A tyrosine, set in a loop just before two prolines, was the landmark of this site on aminoalkylphosphonate N-acetyltransferase from Eubacteriales. Leading into that loop ran a helix that mixed glutamates with uncharged side chains. The binder was a 115-residue nanobody, numbered here sequentially rather than by an antibody scheme. All structures and binding effects came from computed models of the complex, and none was measured.

Target sequence: MKIRKAGPEDVESAYELICSLEESYPPHDAFRQIYLNNLKNPGILYLMCERQGRAAAFGSLHIQLLLHHCGAAAEIQELVVQPDLRGNGIGAALFSALKEEALRRGCVLLEVCCNRKRERAHRFYESCGMRRSHFKFTMNL

Starting nanobody: QLQLVESGGGLVQAGGSMRLSCAASRNIKDDITGWHRQAPGKQRELVAKIFRSSINYADSVKGRFTISRDNTKNTVYLQMNSLKVEDTAVYYCAAYDPRKGTRYWGQGTQVTVSS

Predicted complex (target, then binder):
């Protein structure tokens, strides 16, 4: 099992992994354009986990300087493991790699937003040491 | 436009097996394809989907149902084993075209599991 920075060549594997998690799918061209643009952003980190030559998992970290934290906060925006590979510690390893990078970059906080309905994901993040502390409100525009 | 036609539904006793087929009017190798179901009075829910090498199942059917796809026949299959009365529903084939951002649905096929 190998965790590495994702590159432009990983866009299709990332798309496949994101679509495995979602039921409302992003259009491919828009996804690709955003992915490639975000790779150029020094505040964004994409990691790929490989297992036996297969893309096993994808995770992302978005870092922002925020006034109310008086510092850099890192947010996990994606953390997805291939469905048939779940339960093998891959998610935890990828989480640890993202956390280590946030620490290396001097972030004071690590956050993730998780759909209320995804109870297995809630238990996962709590087992990684995160605390359920805030509500996310949304409005479609 | 994509047409999806389901077949293979019907009546089966609990513990039995059934195979659903979904014939597509075009090549679907690059689509996200799968099966949803809707029991009376309930919301339509994902049963299984396949996209490239990724296969996802609802927890309620994992280990009992198997999705597969034959790209030479533009057909998606759902093998349903160890059927339970709770599996009774209208089963819908779905495909999402990532190139156009469009989702397509079949007309549905009834599966009834009797005790």
């Amino acid at each position: 099992m190998k965790i590495r920075k994702a590159g432009p060549e990983d866009v299709e594997s990332a798309y496949e992994l994101i679509c495995s998690l979602e039921e409302s799918y992003p259009p491919h061209d828009a996804f690709r354009q955003i992915y490639l643009n975000n790779l150029k952003n020094p505040g964004i980190l994409y990691l790929m986990c490989e297992r036996q030559g297969r893309a096993a998992a994808f995770g992302s970290l978005h870092i922002q300087l925020l006034l109310h934290h008086c510092g850099a906060a890192a947010e996990i925006q994606e953390l997805v493991v291939q469905p048939d590979l779940r339960g093998n510690g891959i998610g935890a390893a990828l989480f640890s790699a993202l956390k280590e990078e946030a620490l290396r970059r001097g972030c004071v906080l690590l956050e993730v937003c998780c759909n209320r309905k995804r109870e297995r994901a809630h238990r996962f993040y709590e087992s990684c040491g995160m605390r359920r502390s805030h509500f996310k409100f949304t409005m479609n525009l | 436009q994509l047409q999806l036609v389901e077949s293979g539904g019907g009546l089966v006793q609990a513990g039995g097996s059934m195979r659903l087929s979904c014939a597509a009017s075009r090549n679907i190798k690059d689509d996200i394809t799968g099966w949803h179901r809707q029991a009376p009075g309930k919301q339509r829910e994902l049963v299984a989907k396949i996209f490239r090498s990724s296969i996802n199942y609802a927890d309620s059917v994992k280990g009992r149902f198997t999705i597969s796809r034959d790209n030479t026949k533009n057909t998606v299959y759902l093998q349903m084993n160890s059927l339970k009365v709770e599996d009774t529903a209208v089963y819908y084939c779905a495909a999402y075209d990532p190139r156009k951002g469009t989702r397509y649905w079949g007309q549905g096929t009834q599966v009834t599991v009797s005790s």

In the starting model, the nanobody's CDR2 lay along the target helix around Glu16, Cys19 and Ser20, while CDR3 met the target loop from Glu23 through Tyr25 to His28. Each step mutated the template, meaning the best design so far.

## Step 1: Positions 52, 54, 56 and 96

R52K, S54Y, N56I and Y96Q together gave a large predicted loss. In the template, Arg52 formed a salt bridge with target Glu12, Ser54 hydrogen-bonded to target Glu16 and Gln82, and Asn56 and Tyr96 bonded to the target backbone. The variant could not be placed reliably, so its new contacts were unknown.

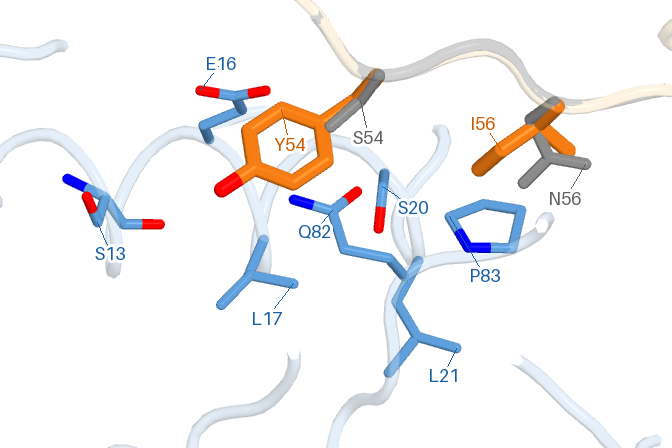
S54Y and N56I overlaid on the template's pose near target Glu16, Ser20 and Pro83, with old side chains gray, new ones orange and target residues blue. Each close-up shows one of several predicted models, with close polar atoms joined by dashes; the description keeps to bonds found in a majority of the models.

## Step 2: Positions 52 and 54

With R52K and S54I, predicted affinity was much lower. Lysine kept the positive charge that had faced target Glu12, while isoleucine lacked the hydroxyl that serine had offered target Glu16 and Gln82. No dependable complex emerged, so the contacts could not show whether either mutation, or only the combination, was responsible.

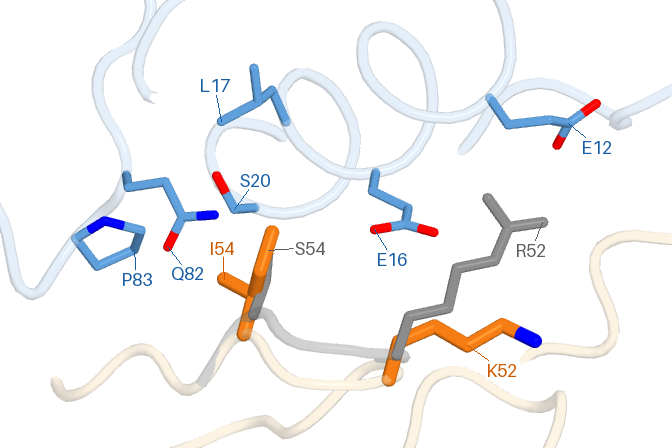
S54I and R52K beside target Glu12, Glu16 and Gln82.

## Step 3: Positions 52 and 103

R52S with R103L was predicted to impair binding severely. The template's arginines had reached target Glu12 and the backbone of target Glu23. Removing two positive charges opposite an acidic surface may have been costly, but the variant's position was too uncertain to confirm this.

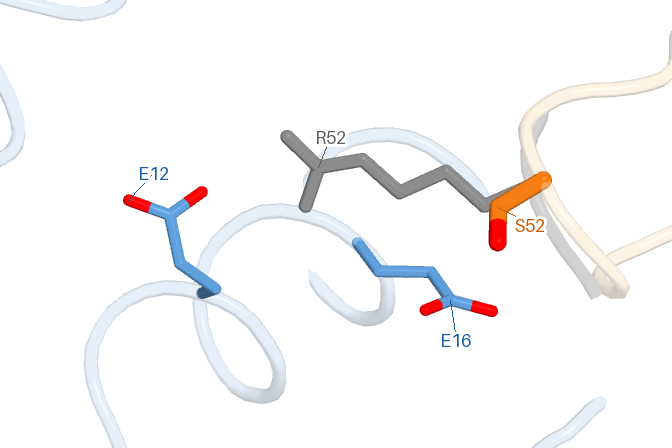
R52S overlaid on the template's pose, with target Glu12 and Glu16.

## Step 4: Positions 49, 53, 96 and 103

The set K49L, S53Y, Y96L and R103N was predicted to be strongly deleterious. Binder Lys49 had hydrogen-bonded to target Tyr25 and to the backbone of target Cys19 and Glu22, tying helix and loop together. A leucine side chain cannot donate such bonds, although four mutations and no credible pose left the cause open.

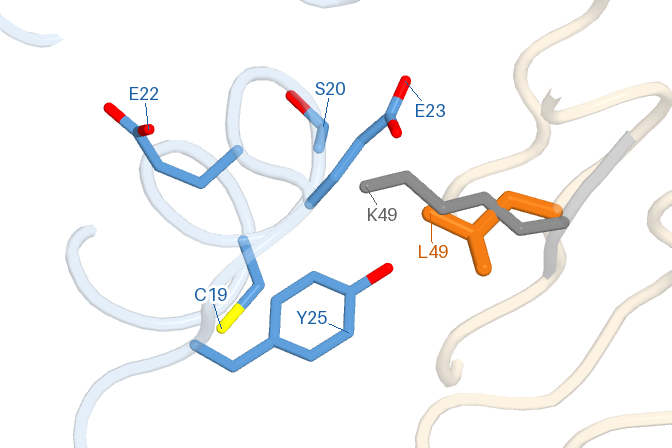
K49L superimposed on the template's pose among target Cys19, Glu22 and Tyr25.

## Step 5: Positions 32, 53, 96 and 103

A variant carrying I32W, S53K, Y96V and R103M was predicted to bind far more weakly. The template's Ile32 and Tyr96 both rested against target Tyr25. Enlarging one and shrinking the other plausibly spoiled the fit around that ring, though the model settled on no clear arrangement.

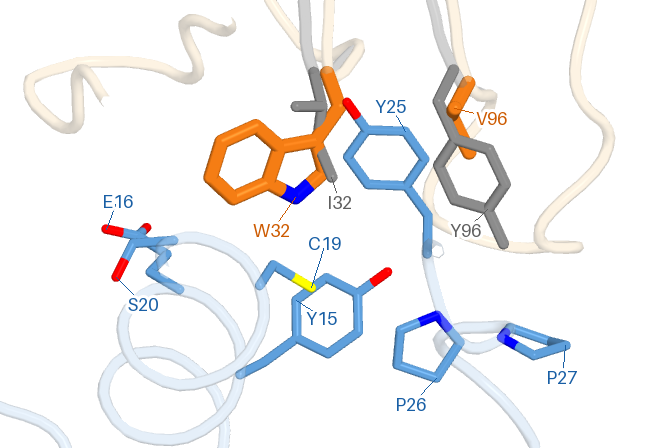
I32W and Y96V around target Cys19, Tyr25 and Pro26.

## Step 6: Positions 51, 52, 55 and 101

F51M, R52D, I55E and G101R brought a large predicted loss. Binder Phe51 had covered target Tyr15, Glu16 and Cys19, whereas Ile55 and Gly101 only grazed the target. Aspartate at 52 would put a negative charge near target Glu12 and Glu16, making repulsion a reasonable guess in the absence of a trustworthy structure.

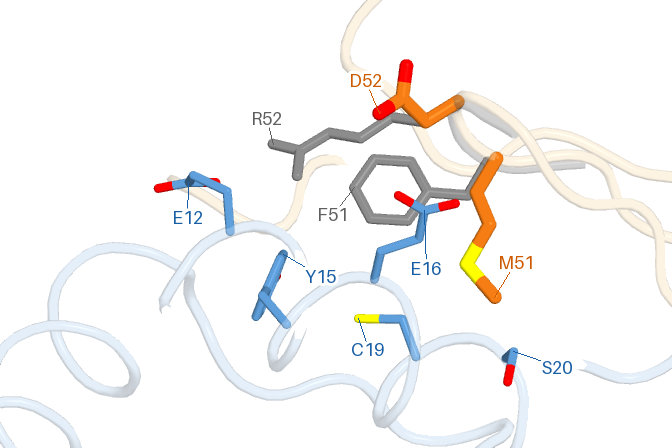
F51M and R52D laid onto the template's pose by target Glu12, Tyr15 and Glu16.

## Step 7: Positions 49, 52, 98 and 103

After K49G, R52P, P98A and R103L, predicted affinity fell steeply. Three positive side chains that had bonded to the target disappeared, along with the proline ring that lay against target Tyr15. Glycine and proline might also have reshaped CDR2, but the binding geometry was unresolved.

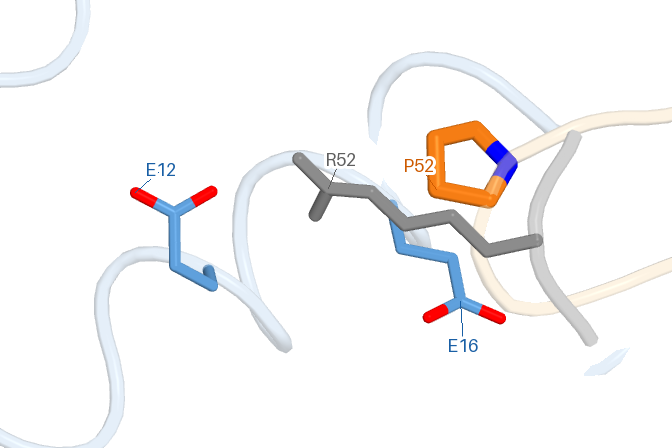
R52P overlaid on the template's pose near target Glu12 and Glu16.

## Step 8: Positions 52 and 103

The pair R52Y and R103Y was predicted to be highly deleterious. Tyrosine can donate a hydrogen bond, but it could not reproduce arginine's salt bridge to target Glu12. As in step 3, both charges were gone and no convincing pose was found. The starting design remained the template.

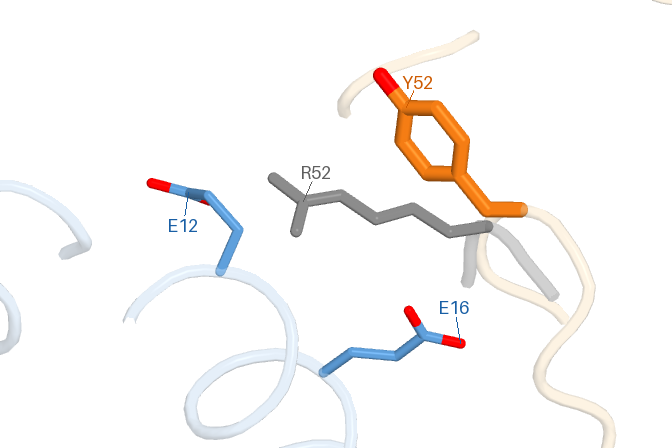
R52Y superimposed on the template's pose beside target Glu12 and Glu16.

## Step 9: Positions 51, 54, 99 and 101

F51V, S54I, R99Y and G101N produced a predicted gain. Binder Ile54 traded serine's hydrogen bonds for packing against target Glu16, Leu17, Ser20, Gln82 and Pro83. The smaller Val51 left target Tyr15 and reached Ser20. In CDR3, Tyr99 settled against target His28, where arginine had made no lasting contact, and Asn101 met target Pro27.

Elsewhere, binder Arg52 gained a salt bridge to target Glu16. Against this, binder Arg52 and Ser53 lost hydrogen bonds involving backbone atoms, Leu46 parted from target Glu23, and Lys62 approached the like charge of target Arg86.

S54I had also appeared in step 2, so its value may have depended on its neighbours, perhaps on a smaller residue at 51. All four mutations entered the template, with the credit undivided.

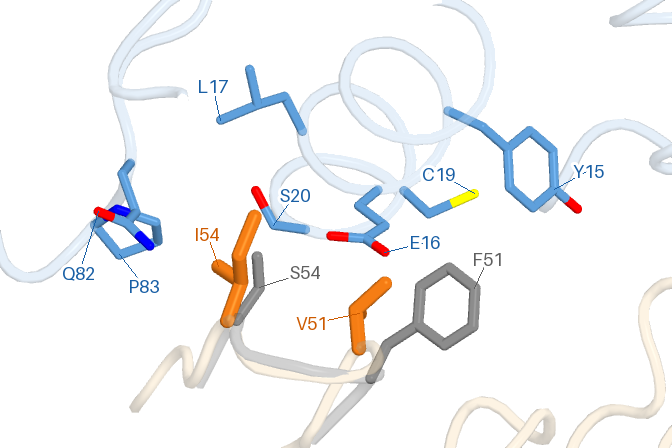
S54I and F51V with target Glu16, Leu17, Ser20 and Pro83.

## Step 10: Positions 32, 54, 56 and 103

I32H, I54L, N56M and R103I were predicted to impair binding greatly. Binder Leu54 no longer reached target Pro83, while Met56 and Ile103 exchanged hydrogen bonds to the target backbone for packing. Binder Lys49 lost its bond to target Tyr25, and Arg52 its salt bridge to target Glu12. New contacts, including a bond from binder His36 to target Tyr25, apparently did not compensate.

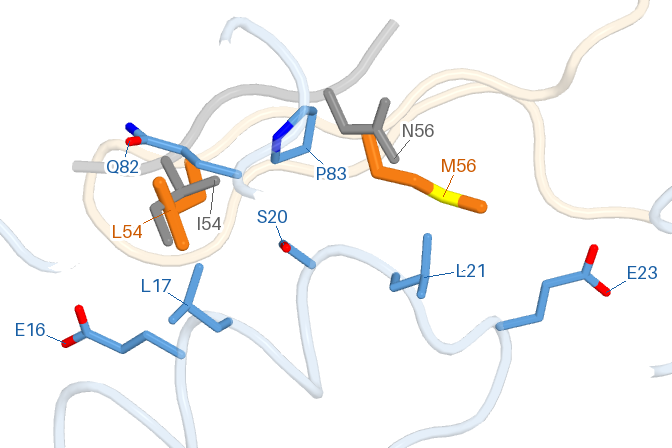
I54L and N56M near target Ser20, Leu21 and Pro83.

## Step 11: Positions 54 and 96

Combining I54M with Y96F gave a large predicted loss. The template's branched Ile54 had fitted between the target helix and Pro83, and its Tyr96 had leaned on target Tyr25. Methionine is more flexible and phenylalanine lacks the hydroxyl; either difference could have mattered, and there was no reliable pose to distinguish them.

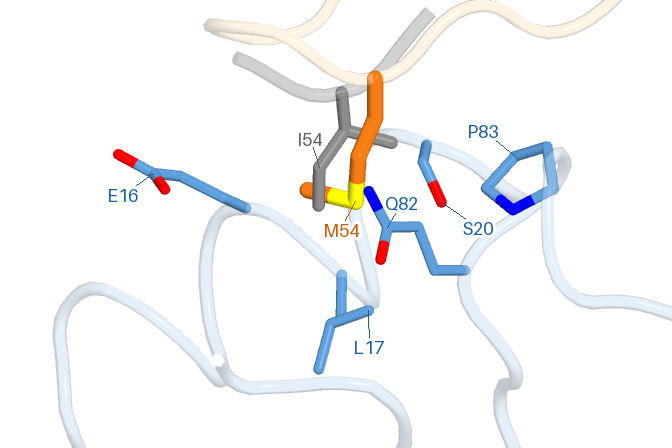
I54M among target Leu17, Ser20, Gln82 and Pro83.

## Step 12: Positions 30 and 103

With D30T and R103Q, the nanobody was predicted to bind more tightly. Binder position 30 made no persistent contact before or after, and Gln103 merely brushed target Tyr25, giving up arginine's bond to the backbone of target Glu23. The contacts did not explain the gain. Both mutations were carried into the template.

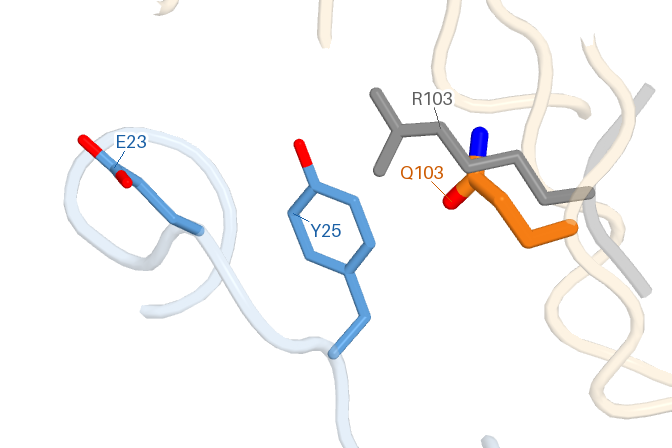
R103Q beside target Glu23 and Tyr25.

## Step 13: Positions 51, 52, 101 and 103

V51F, R52K, N101G and Q103R left predicted affinity far lower. Binder Lys52 preserved the salt bridge to target Glu16, and Arg103 regained its backbone bond. However, Gly101 lost target Pro27, Phe51 touched target Tyr15 in place of Ser20, and binder Ile54 also lost Ser20. The bulky ring may have held CDR2 away from that part of the helix.

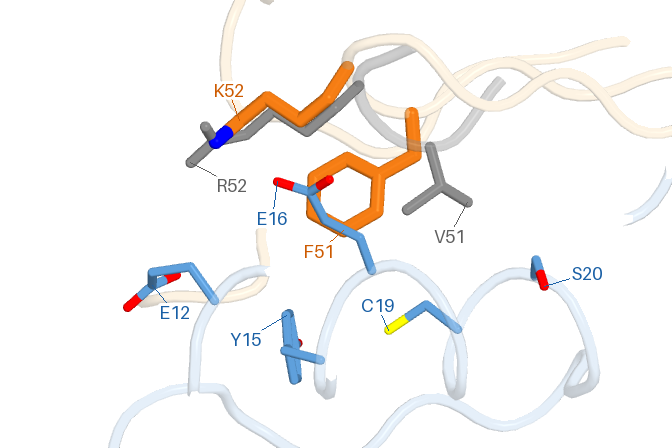
V51F and R52K facing target Tyr15, Glu16 and Ser20.

## Step 14: Positions 51 and 96

V51R plus Y96I was predicted to be severely deleterious. A long, charged side chain replaced the valine nestled against the target helix, and isoleucine removed the ring and hydroxyl that had faced target Tyr25. Both were plausible costs, but the variant could not be positioned with confidence.

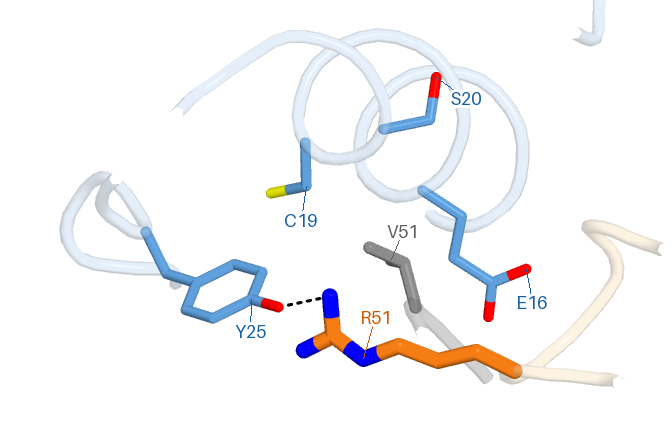
V51R near target Glu16, Cys19, Ser20 and Tyr25.

## Step 15: Positions 33 and 52

T33V and R52K were predicted to be neutral. Neither residue at binder position 33 engaged the target steadily, and Lys52 reproduced arginine's packing and salt bridge with target Glu16. This suggested that either positive side chain served in this background, and that the loss in step 13 came mainly from the other mutations. The template was unchanged.

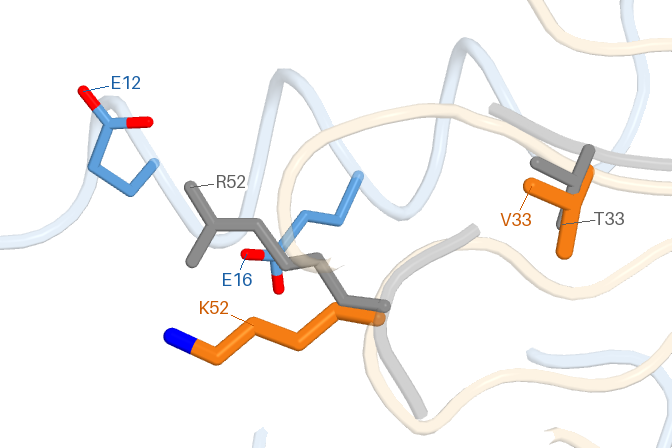
R52K and T33V, shown with target Glu12 and Glu16.

## Step 16: Positions 51, 52, 55 and 99

The variant with V51M, R52N, I55M and Y99N was predicted to bind much more weakly. Binder Met51 gained target Tyr15 but lost Cys19 and Ser20, and binder Ile54 again slipped off Ser20. Asn52 offered target Glu16 a hydrogen bond in place of a salt bridge, Asn99 scarcely reached target His28, and Met55 stayed peripheral. Several losses probably added up.

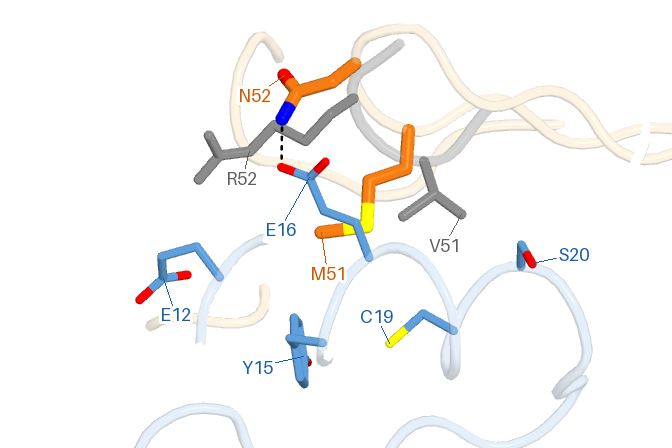
V51M and R52N alongside target Tyr15, Glu16 and Cys19.

## Step 17: Positions 49 and 55

K49I and I55L led to a predicted loss, plain rather than large. Binder Ile49 only skimmed target Cys19, Glu22 and Tyr25, all hydrogen-bond partners of the lysine. Binder position 55 remained marginal, and Leu46 regained contact with target Glu23. The missing lysine bonds were the likeliest cause.

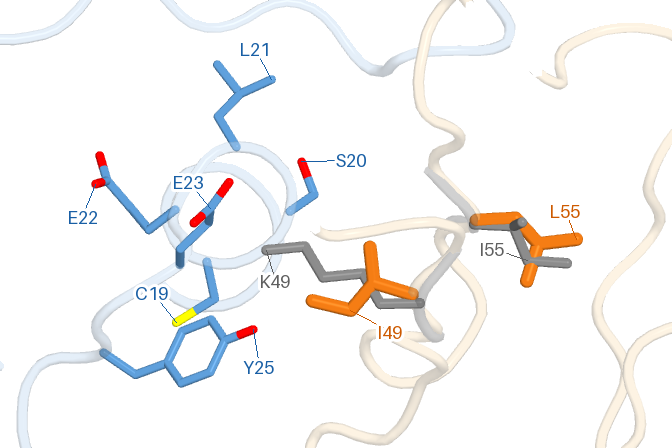
K49I and I55L with target Cys19, Glu22 and Tyr25.

## Step 18: Positions 32, 51, 52 and 101

I32V, V51F, R52K and N101D were predicted to impair binding sharply. The shorter binder Val32 lost target Cys19, and Phe51 once more exchanged target Ser20 for Tyr15. Lys52 and Asp101 kept their predecessors' contacts. Poorer packing on the helix was one possible reason, and added negative charge near an acidic site was another.

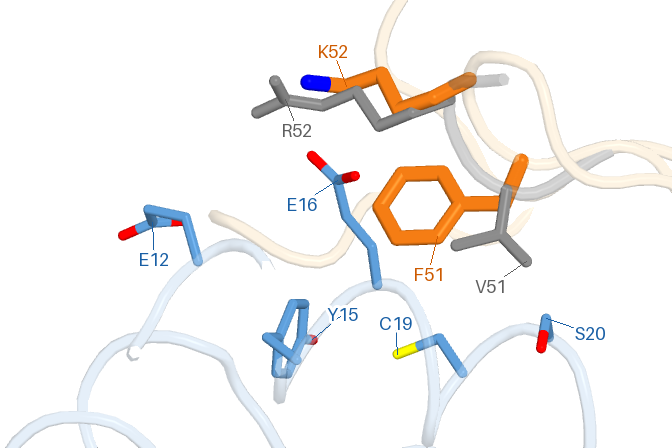
V51F and R52K next to target Tyr15, Glu16, Cys19 and Ser20.

## The resulting design

The best design was the template from step 12, carrying D30T, F51V, S54I, R99Y, G101N and R103Q. It showed a large predicted gain over the start, with moderate confidence in the modelled interface.

Final nanobody: QLQLVESGGGLVQAGGSMRLSCAASRNIKTDITGWHRQAPGKQRELVAKIVRSIINYADSVKGRFTISRDNTKNTVYLQMNSLKVEDTAVYYCAAYDPYKNTQYWGQGTQVTVSS

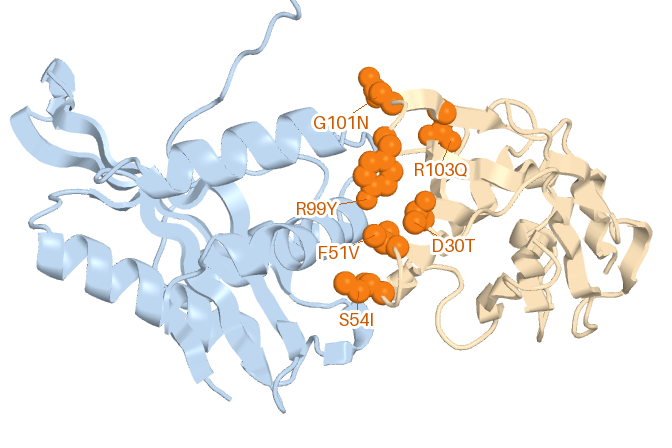
The whole final complex, with the target pale blue, the binder pale orange and side chains differing from the start as orange spheres.

## What the target wanted

Along the target helix, the predictions favored compact, branched hydrophobic side chains: binder Ile32 between target Cys19 and Tyr25, Val51 against target Glu16, Cys19 and Ser20, and Ile54 reaching from the helix to target Pro83. Polar groups surrounded them: binder Lys49 and Asn56 bonding to the target backbone, arginine or lysine at 52 pairing with target Glu16, and Asp59 pairing with target Arg120. Along the target loop, they favored rings, with binder Tyr96 on target Tyr25 and binder Pro98 and Tyr99 at target His28, plus Asn101 against target Pro27.

The predictions disfavored variants with larger residues at binder position 51, no positive charge at 49 or 52, leucine or methionine in place of Ile54, or any tested replacement of Tyr96. Because every step combined mutations, each of these preferences remained an inference.